Engineer: A histidine on a helix sits at the centre of this site. The target is an interferon a3-like protein from Polypteridae.

Target sequence: MVSTKTLVVAALVLSLCYSCSGSKDTCKWIQQMQFVYTSRRTLMTLTDMESAVSALKMNLPIPHKVYRIHKHSLTGDSVLLVFNAIRNISAIFRGHVTATPCKNVSELMSALHREMKELKDCMKEMNYAENRQTTEWKSLEVYFQKMDDYLKRENYTSDAWHAVCSQVQDHLQRIDHLMAHISKRMN

Starting minibinder: EDYYYVLREIEASELDLSKDQEEALDAGFVLRLEDEDDEITGLVYADADGNYYLSEQKSYDDD

A model of the two together, with the target as the first chain:
Amino acid sequence: MVSTKTLVVAALVLSLCYSCSGSKDTCKWIQQMQFVYTSRRTLMTLTDMESAVSALKMNLPIPHKVYRIHKHSLTGDSVLLVFNAIRNISAIFRGHVTATPCKNVSELMSALHREMKELKDCMKEMNYAENRQTTEWKSLEVYFQKMDDYLKRENYTSDAWHAVCSQVQDHLQRIDHLMAHISKRMN
Amino acid sequence: EDYYYVLREIEASELDLSKDQEEALDAGFVLRLEDEDDEITGLVYADADGNYYLSEQKSYDDD
């Protein structure tokens, strides 16, 4: 933390955004950083200290390399990865919203559904075909299957849900930071 | 190296935010922290109640 910090307003070019998306690698929703506004309402309240301890017991390391922006060459592949991550997170909670003890899961689900719609629209704006299955895509599918298996193995206990919610918060933060990198590339 | 992210509530004075930066946060925009290599190391945003938050990249590990 010795490095000089610079704060940058993400959406300085508001007046130009929706007419100038003639570029094939851009979309307004990501350029304007609106994804963070949507998801931050859920990030602030999803987990607590107890959830963090429970996540350590789950012993399911996040495949963090899939979120590294420096290893991806195509902006569209990064957007697809974010879409896939959000879809998988939504799938974990589907059918369990009232059973999970984590705070604000219903609000989280609403945010994730909106984000999935916006990301689909974004890929359409970029003329990016979303039918690809990359290595990162498959790594996330395997990870989330293991998370689902963990919930089943632990019989959906409160502790198991707290562990899952802590991991989900970690994923959402990584997604937000990856999206910030994507937004910077688009500007 | 691997990184993780920590989310915490902050006061505007912790980051010496300008008036324009506070207005942007209050309007729903996000601020990026960048290091000297132009790498994003943090995000600053506000909730609907006007509280500010920092999601900051941390180095692994041995904590």

Analyst: That is target His177, and the binder's strands lie against it. Every structure and outcome here is computed rather than measured. Each trial modifies the reference, the best design so far.

Engineer: The first trial puts phenylalanine in place of binder Leu7, which rests on target Met44, and tryptophan in place of Arg32, which only grazes the target from strand 2. Should they go into affinity maturation?

Analyst: Yes; predicted binding improves greatly, making this the reference. Phe7 meets target Leu43 and Gln173, while Trp32 pairs backbones with target Val8 and lies against Met33, Ala180 and Lys184. The rings probably bury more surface, though neither can be credited alone.

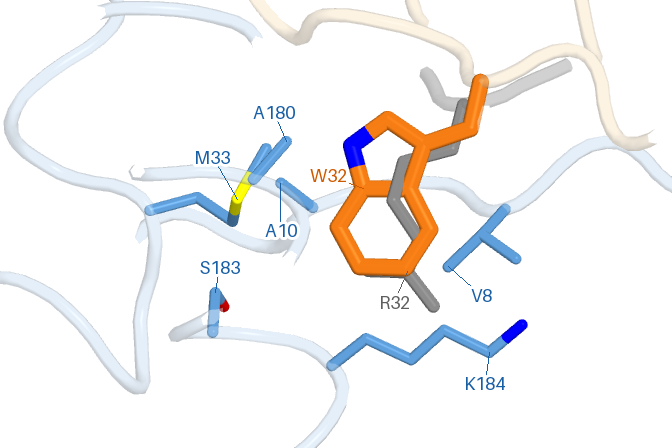
Tryptophan (orange) in place of binder Arg32 (gray), with target residues including Val8, Met33 and Lys184 (blue). The close-ups each come from a single predicted structure, whose polar contacts are dashed; the text goes by what most predictions agree on, which may be fewer bonds.

Engineer: Binder Asp35, in a loop, brushes target Thr4. Which way does affinity move with tyrosine in its place?

Analyst: Sharply downward, in the prediction. Tyrosine finds no lasting partner, and binder Tyr3 leaves target Arg68. An exposed loop may prefer a small, charged residue.

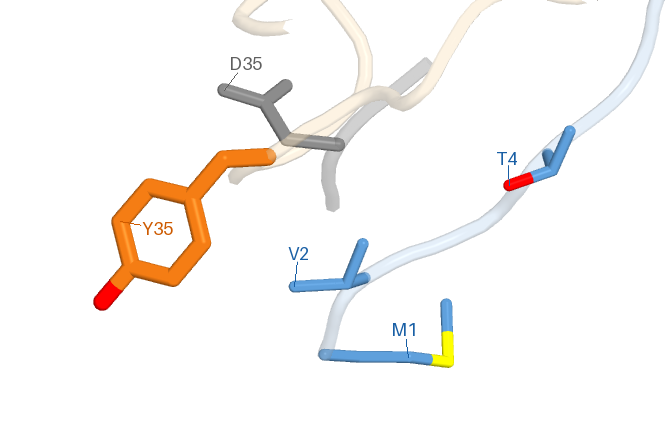
Tyrosine in place of binder Asp35, with target Met1, Val2 and Thr4.

Engineer: Up, down or flat for phenylalanine in place of that same Asp35?

Analyst: Down; modelled binding is far weaker. The ring only skims target Lys5, and the same Tyr3 contact disappears, so tyrosine's hydroxyl is unlikely to be the problem.

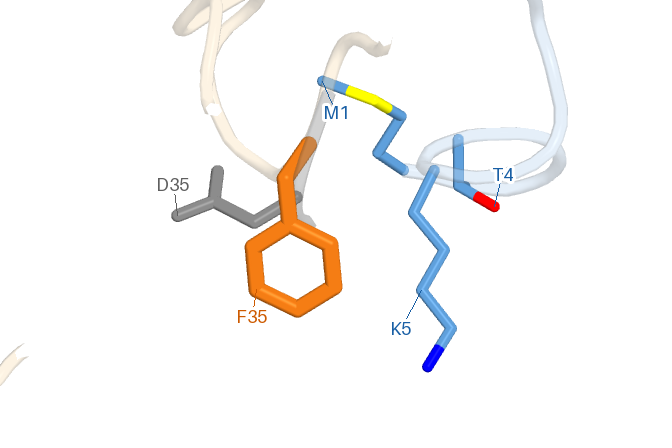
Phenylalanine in place of binder Asp35, with target Met1, Thr4 and Lys5.

Engineer: Binder Leu33, on strand 2, leans on target Leu7. Is glutamine in its place worth carrying forward?

Analyst: Optional; predicted binding seems unaffected, so leucine stays. Glutamine lightly touches target Thr6, Leu7 and Val8, suggesting that close hydrophobic packing here matters little.

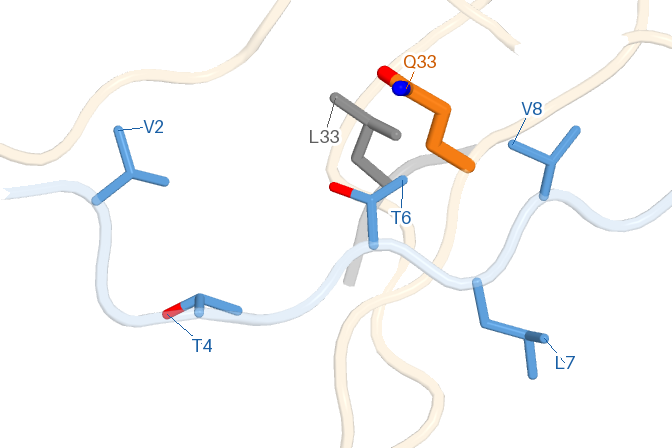
Glutamine in place of binder Leu33, with target Thr6, Leu7 and Val8.

Engineer: Its neighbour Glu34 forms a salt bridge with target Lys184. Where does affinity go with leucine in place of Glu34?

Analyst: Upward, as computed, and this becomes the reference. Leu34 sits against target Val8 and makes a backbone hydrogen bond with Thr6. Binder Leu15, Gln21 and Leu31 also gain contacts along that stretch. Nonpolar packing there plausibly outweighs a salt bridge that competes with water.

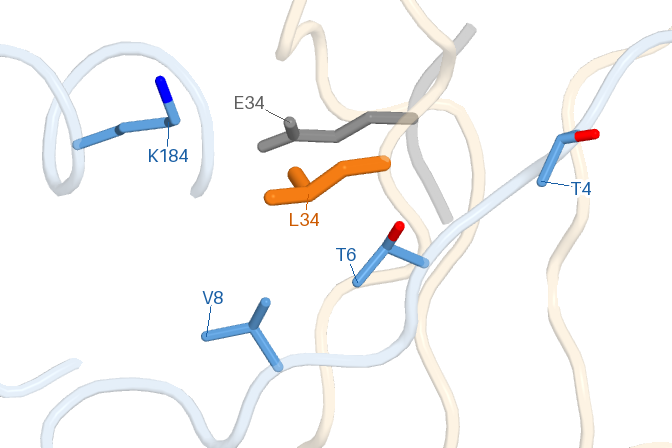
Leucine in place of binder Glu34, with target Thr6, Val8 and Lys184.

Engineer: On strand 3, binder Leu43 nestles against target Asp176, His177 and Ala180. Up, down or flat with asparagine in its place?

Analyst: Down, with a large predicted loss. Asparagine hydrogen-bonds to target Asp176, but polar links elsewhere vanish, including binder Asp38's salt bridge to target Lys184. The new bond probably cannot repay the lost hydrophobic burial.

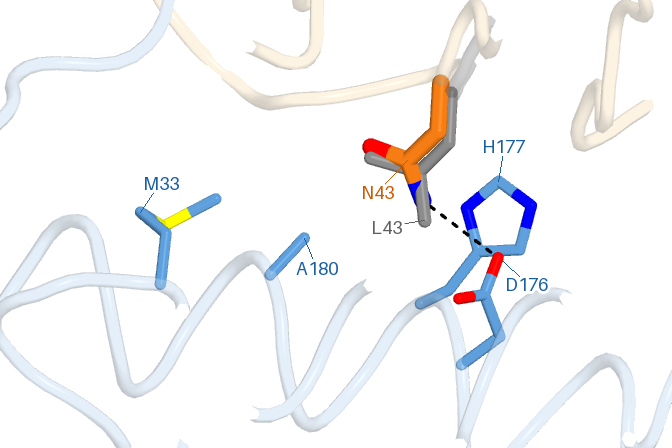
Asparagine in place of binder Leu43, with target Asp176, His177 and Ala180.

Engineer: Binder Leu15, in a loop, contacts target Leu7, and Ala24, in the binder's helix, contacts target Val9. Should isoleucine in place of Leu15 and glutamine in place of Ala24 go forward?

Analyst: Optional; expected binding is about the same, and the reference stands. Both new side chains make only glancing contact, which suggests the original contacts are dispensable.

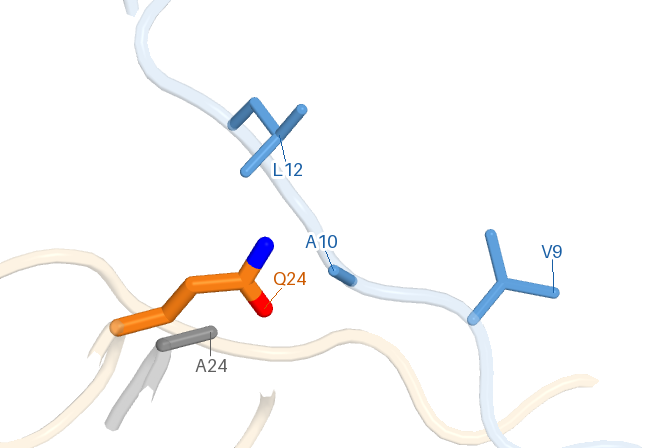
Glutamine in place of binder Ala24, with target Val9, Ala10 and Leu12.

Engineer: Binder Tyr45, on strand 3, touches target Val36, Arg40 and Leu43 and hydrogen-bonds to Asp176. Which way does affinity move with methionine in place of Tyr45, plus glutamate in place of Leu15 beside target Leu7?

Analyst: Steeply downward in the prediction. The binder has no reliable placement, so contacts cannot explain it. Losing the ring and its hydroxyl could hurt, as could putting charge beside a leucine.

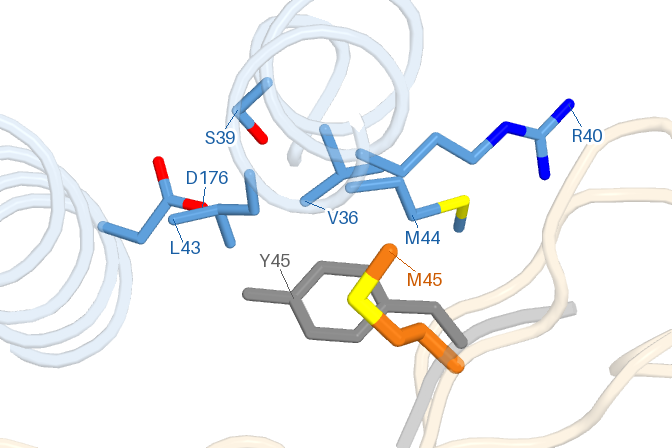
Methionine in place of binder Tyr45, overlaid on the reference pose, with target Val36, Arg40 and Asp176.

Engineer: Glu22, in the binder's helix, has no stable target contact. Up, down or flat for lysine in its place?

Analyst: Flat, as modelled, so glutamate remains. Lysine finds no partner either, and reversing a charge away from the interface apparently matters little.

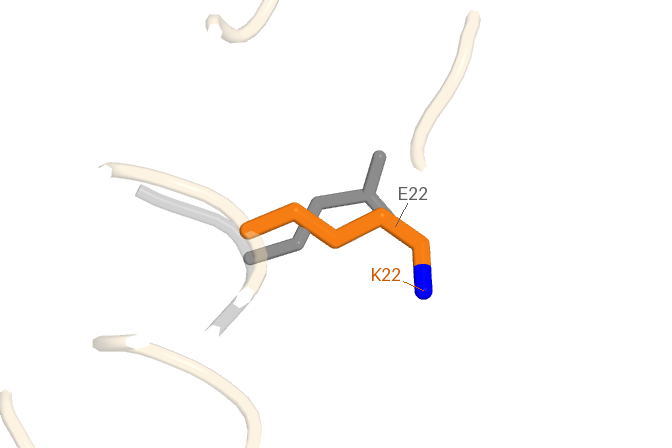
Lysine in place of binder Glu22, with the old binder overlaid on the new pose and no target residue close enough to draw.

Engineer: Binder Tyr4, on strand 1, grazes target Arg174. Binder Ile40, in a loop, lies against target Ala180, His181 and Lys184. Do valine in place of Tyr4 and glutamate in place of Ile40 belong in affinity maturation?

Analyst: No; they are predicted to undermine binding severely. No dependable pose emerges. Burying a charge where isoleucine sits is a plausible cause, but the valine may contribute.

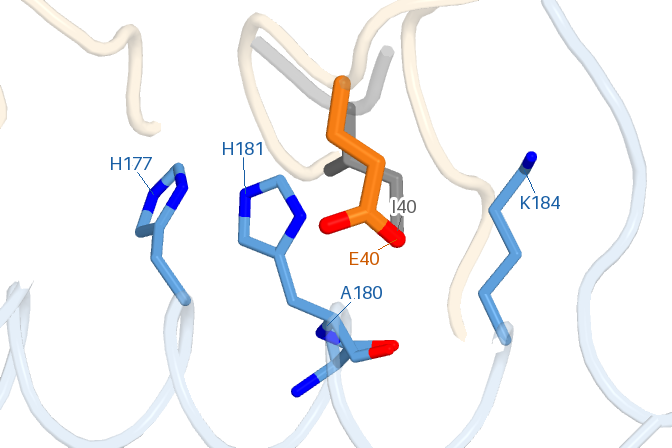
Glutamate in place of binder Ile40, overlaid on the reference pose, with target Ala180, His181 and Lys184.

Engineer: Where does affinity go with phenylalanine in place of binder Leu43, the residue against target Asp176, His177 and Ala180?

Analyst: Upward, by prediction, giving a new reference. The ring keeps target His177 and Ala180, leaves Asp176, and reaches Met33 and Val36. Together with the asparagine result, this suggests a pocket that rewards nonpolar bulk. Binder Asp2 also gains a salt bridge to target Arg174.

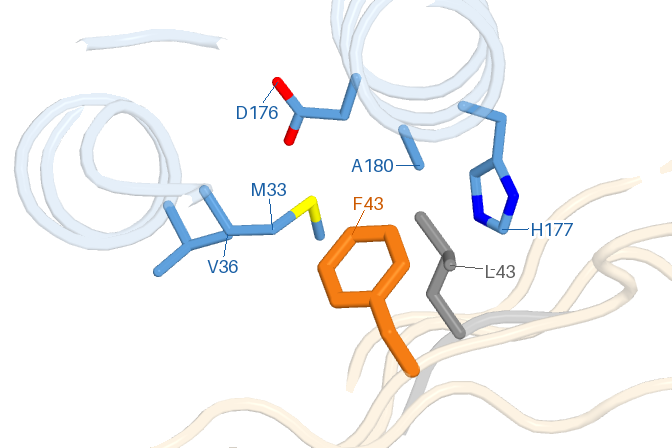
Phenylalanine in place of binder Leu43, with target Met33, Val36, His177 and Ala180.

Engineer: Binder Glu1 has a backbone hydrogen bond to target His64. Up, down or flat for aspartate in place of Glu1, with leucine in place of Phe43 in that pocket?

Analyst: Down; computed binding weakens. Asp1 only brushes target Arg68, and leucine falls short of target Met33 and Val36. The previous trial points to the lost ring as the likely cause, though Asp1 is not tested alone.

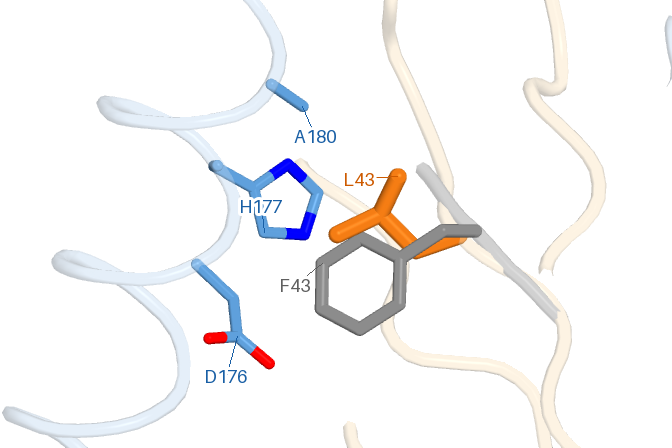
Leucine in place of binder Phe43, with the old binder overlaid on the new pose, beside target Asp176, His177 and Ala180.

Engineer: Binder Phe29, in a loop, covers target Leu12, Val13 and Leu14. Should asparagine in place of Phe29 go forward, with phenylalanine in place of Ile40 against target His181?

Analyst: No; expected binding falls greatly. The complex is too uncertain to read contacts from. Asparagine may give up hydrophobic packing, or the ring may crowd position 40; the trial cannot separate these.

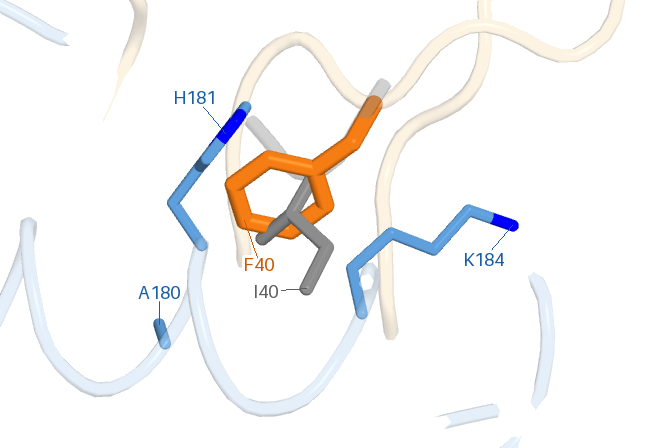
Phenylalanine in place of binder Ile40, overlaid on the reference pose, with target Ala180, His181 and Lys184.

Engineer: Binder Leu34 now pairs backbones with target Val8 and touches Lys184. Which way does affinity move with isoleucine in its place?

Analyst: Nowhere much, in the model, so leucine stays. Isoleucine keeps the backbone bond and meets target Ala10. Either aliphatic side chain seems to suit this strand.

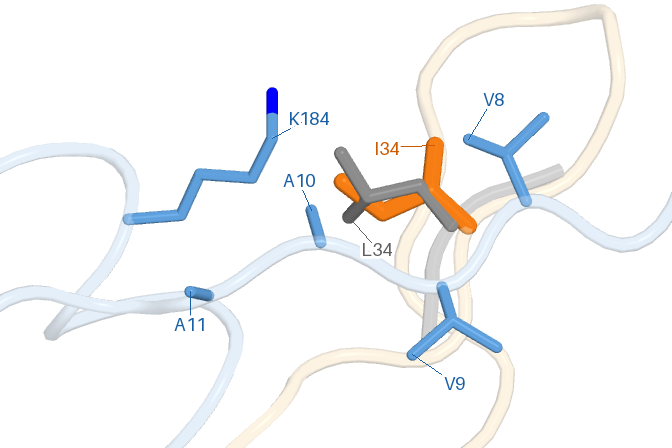
Isoleucine in place of binder Leu34, with target Val8, Ala10 and Lys184.

Engineer: Binder Asp35 now skims target Thr6 and Val8. Up, down or flat with isoleucine in its place?

Analyst: Down, by a wide predicted margin, with no trustworthy pose. Contacts don't explain the sensitivity here. Since both aromatic mutations also fare badly, aspartate may support the loop's shape or keep it solvated.

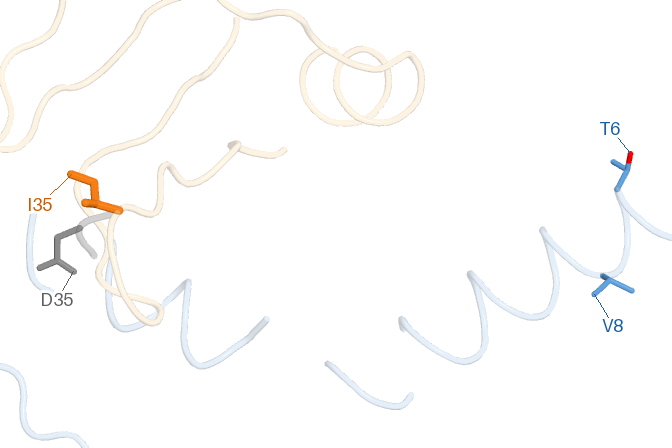
Isoleucine in place of binder Asp35, overlaid beside target Thr6 and Val8.

Engineer: Which design comes out best overall?

Analyst: The one with phenylalanine in place of Leu7, tryptophan in place of Arg32, leucine in place of Glu34 and phenylalanine in place of Leu43. Its interface is confidently modelled, and its predicted binding is far better than the start's.

Final sequence: EDYYYVFREIEASELDLSKDQEEALDAGFVLWLLDEDDEITGFVYADADGNYYLSEQKSYDDD

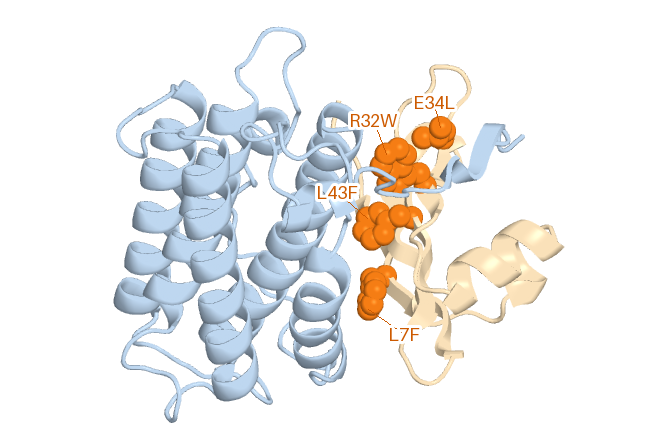
The final complex, with the target pale blue, the binder pale orange and the changed side chains as orange spheres.

Engineer: What does this target want from a binder?

Analyst: The predictions favor hydrophobic side chains against its helices, with backbone pairing along its N-terminal strand. The clearest cases are binder Phe43, whose ring spans target Met33, Val36, His177 and Ala180, and an aliphatic residue at binder position 34. The aromatic Phe7 and Trp32 are favored as a pair, ending up against target Arg40, Leu43 and Met44, and target Ala11, Val13, Ser183 and Lys184, respectively.

They also favor keeping binder Phe29, Ile40 and Tyr45, although that evidence comes from paired mutations. Binder positions 22 and 33 tolerate the changes tried. The predictions argue against a small polar residue at binder position 43, and against bulky hydrophobic replacements for Asp35, however little it touches the target.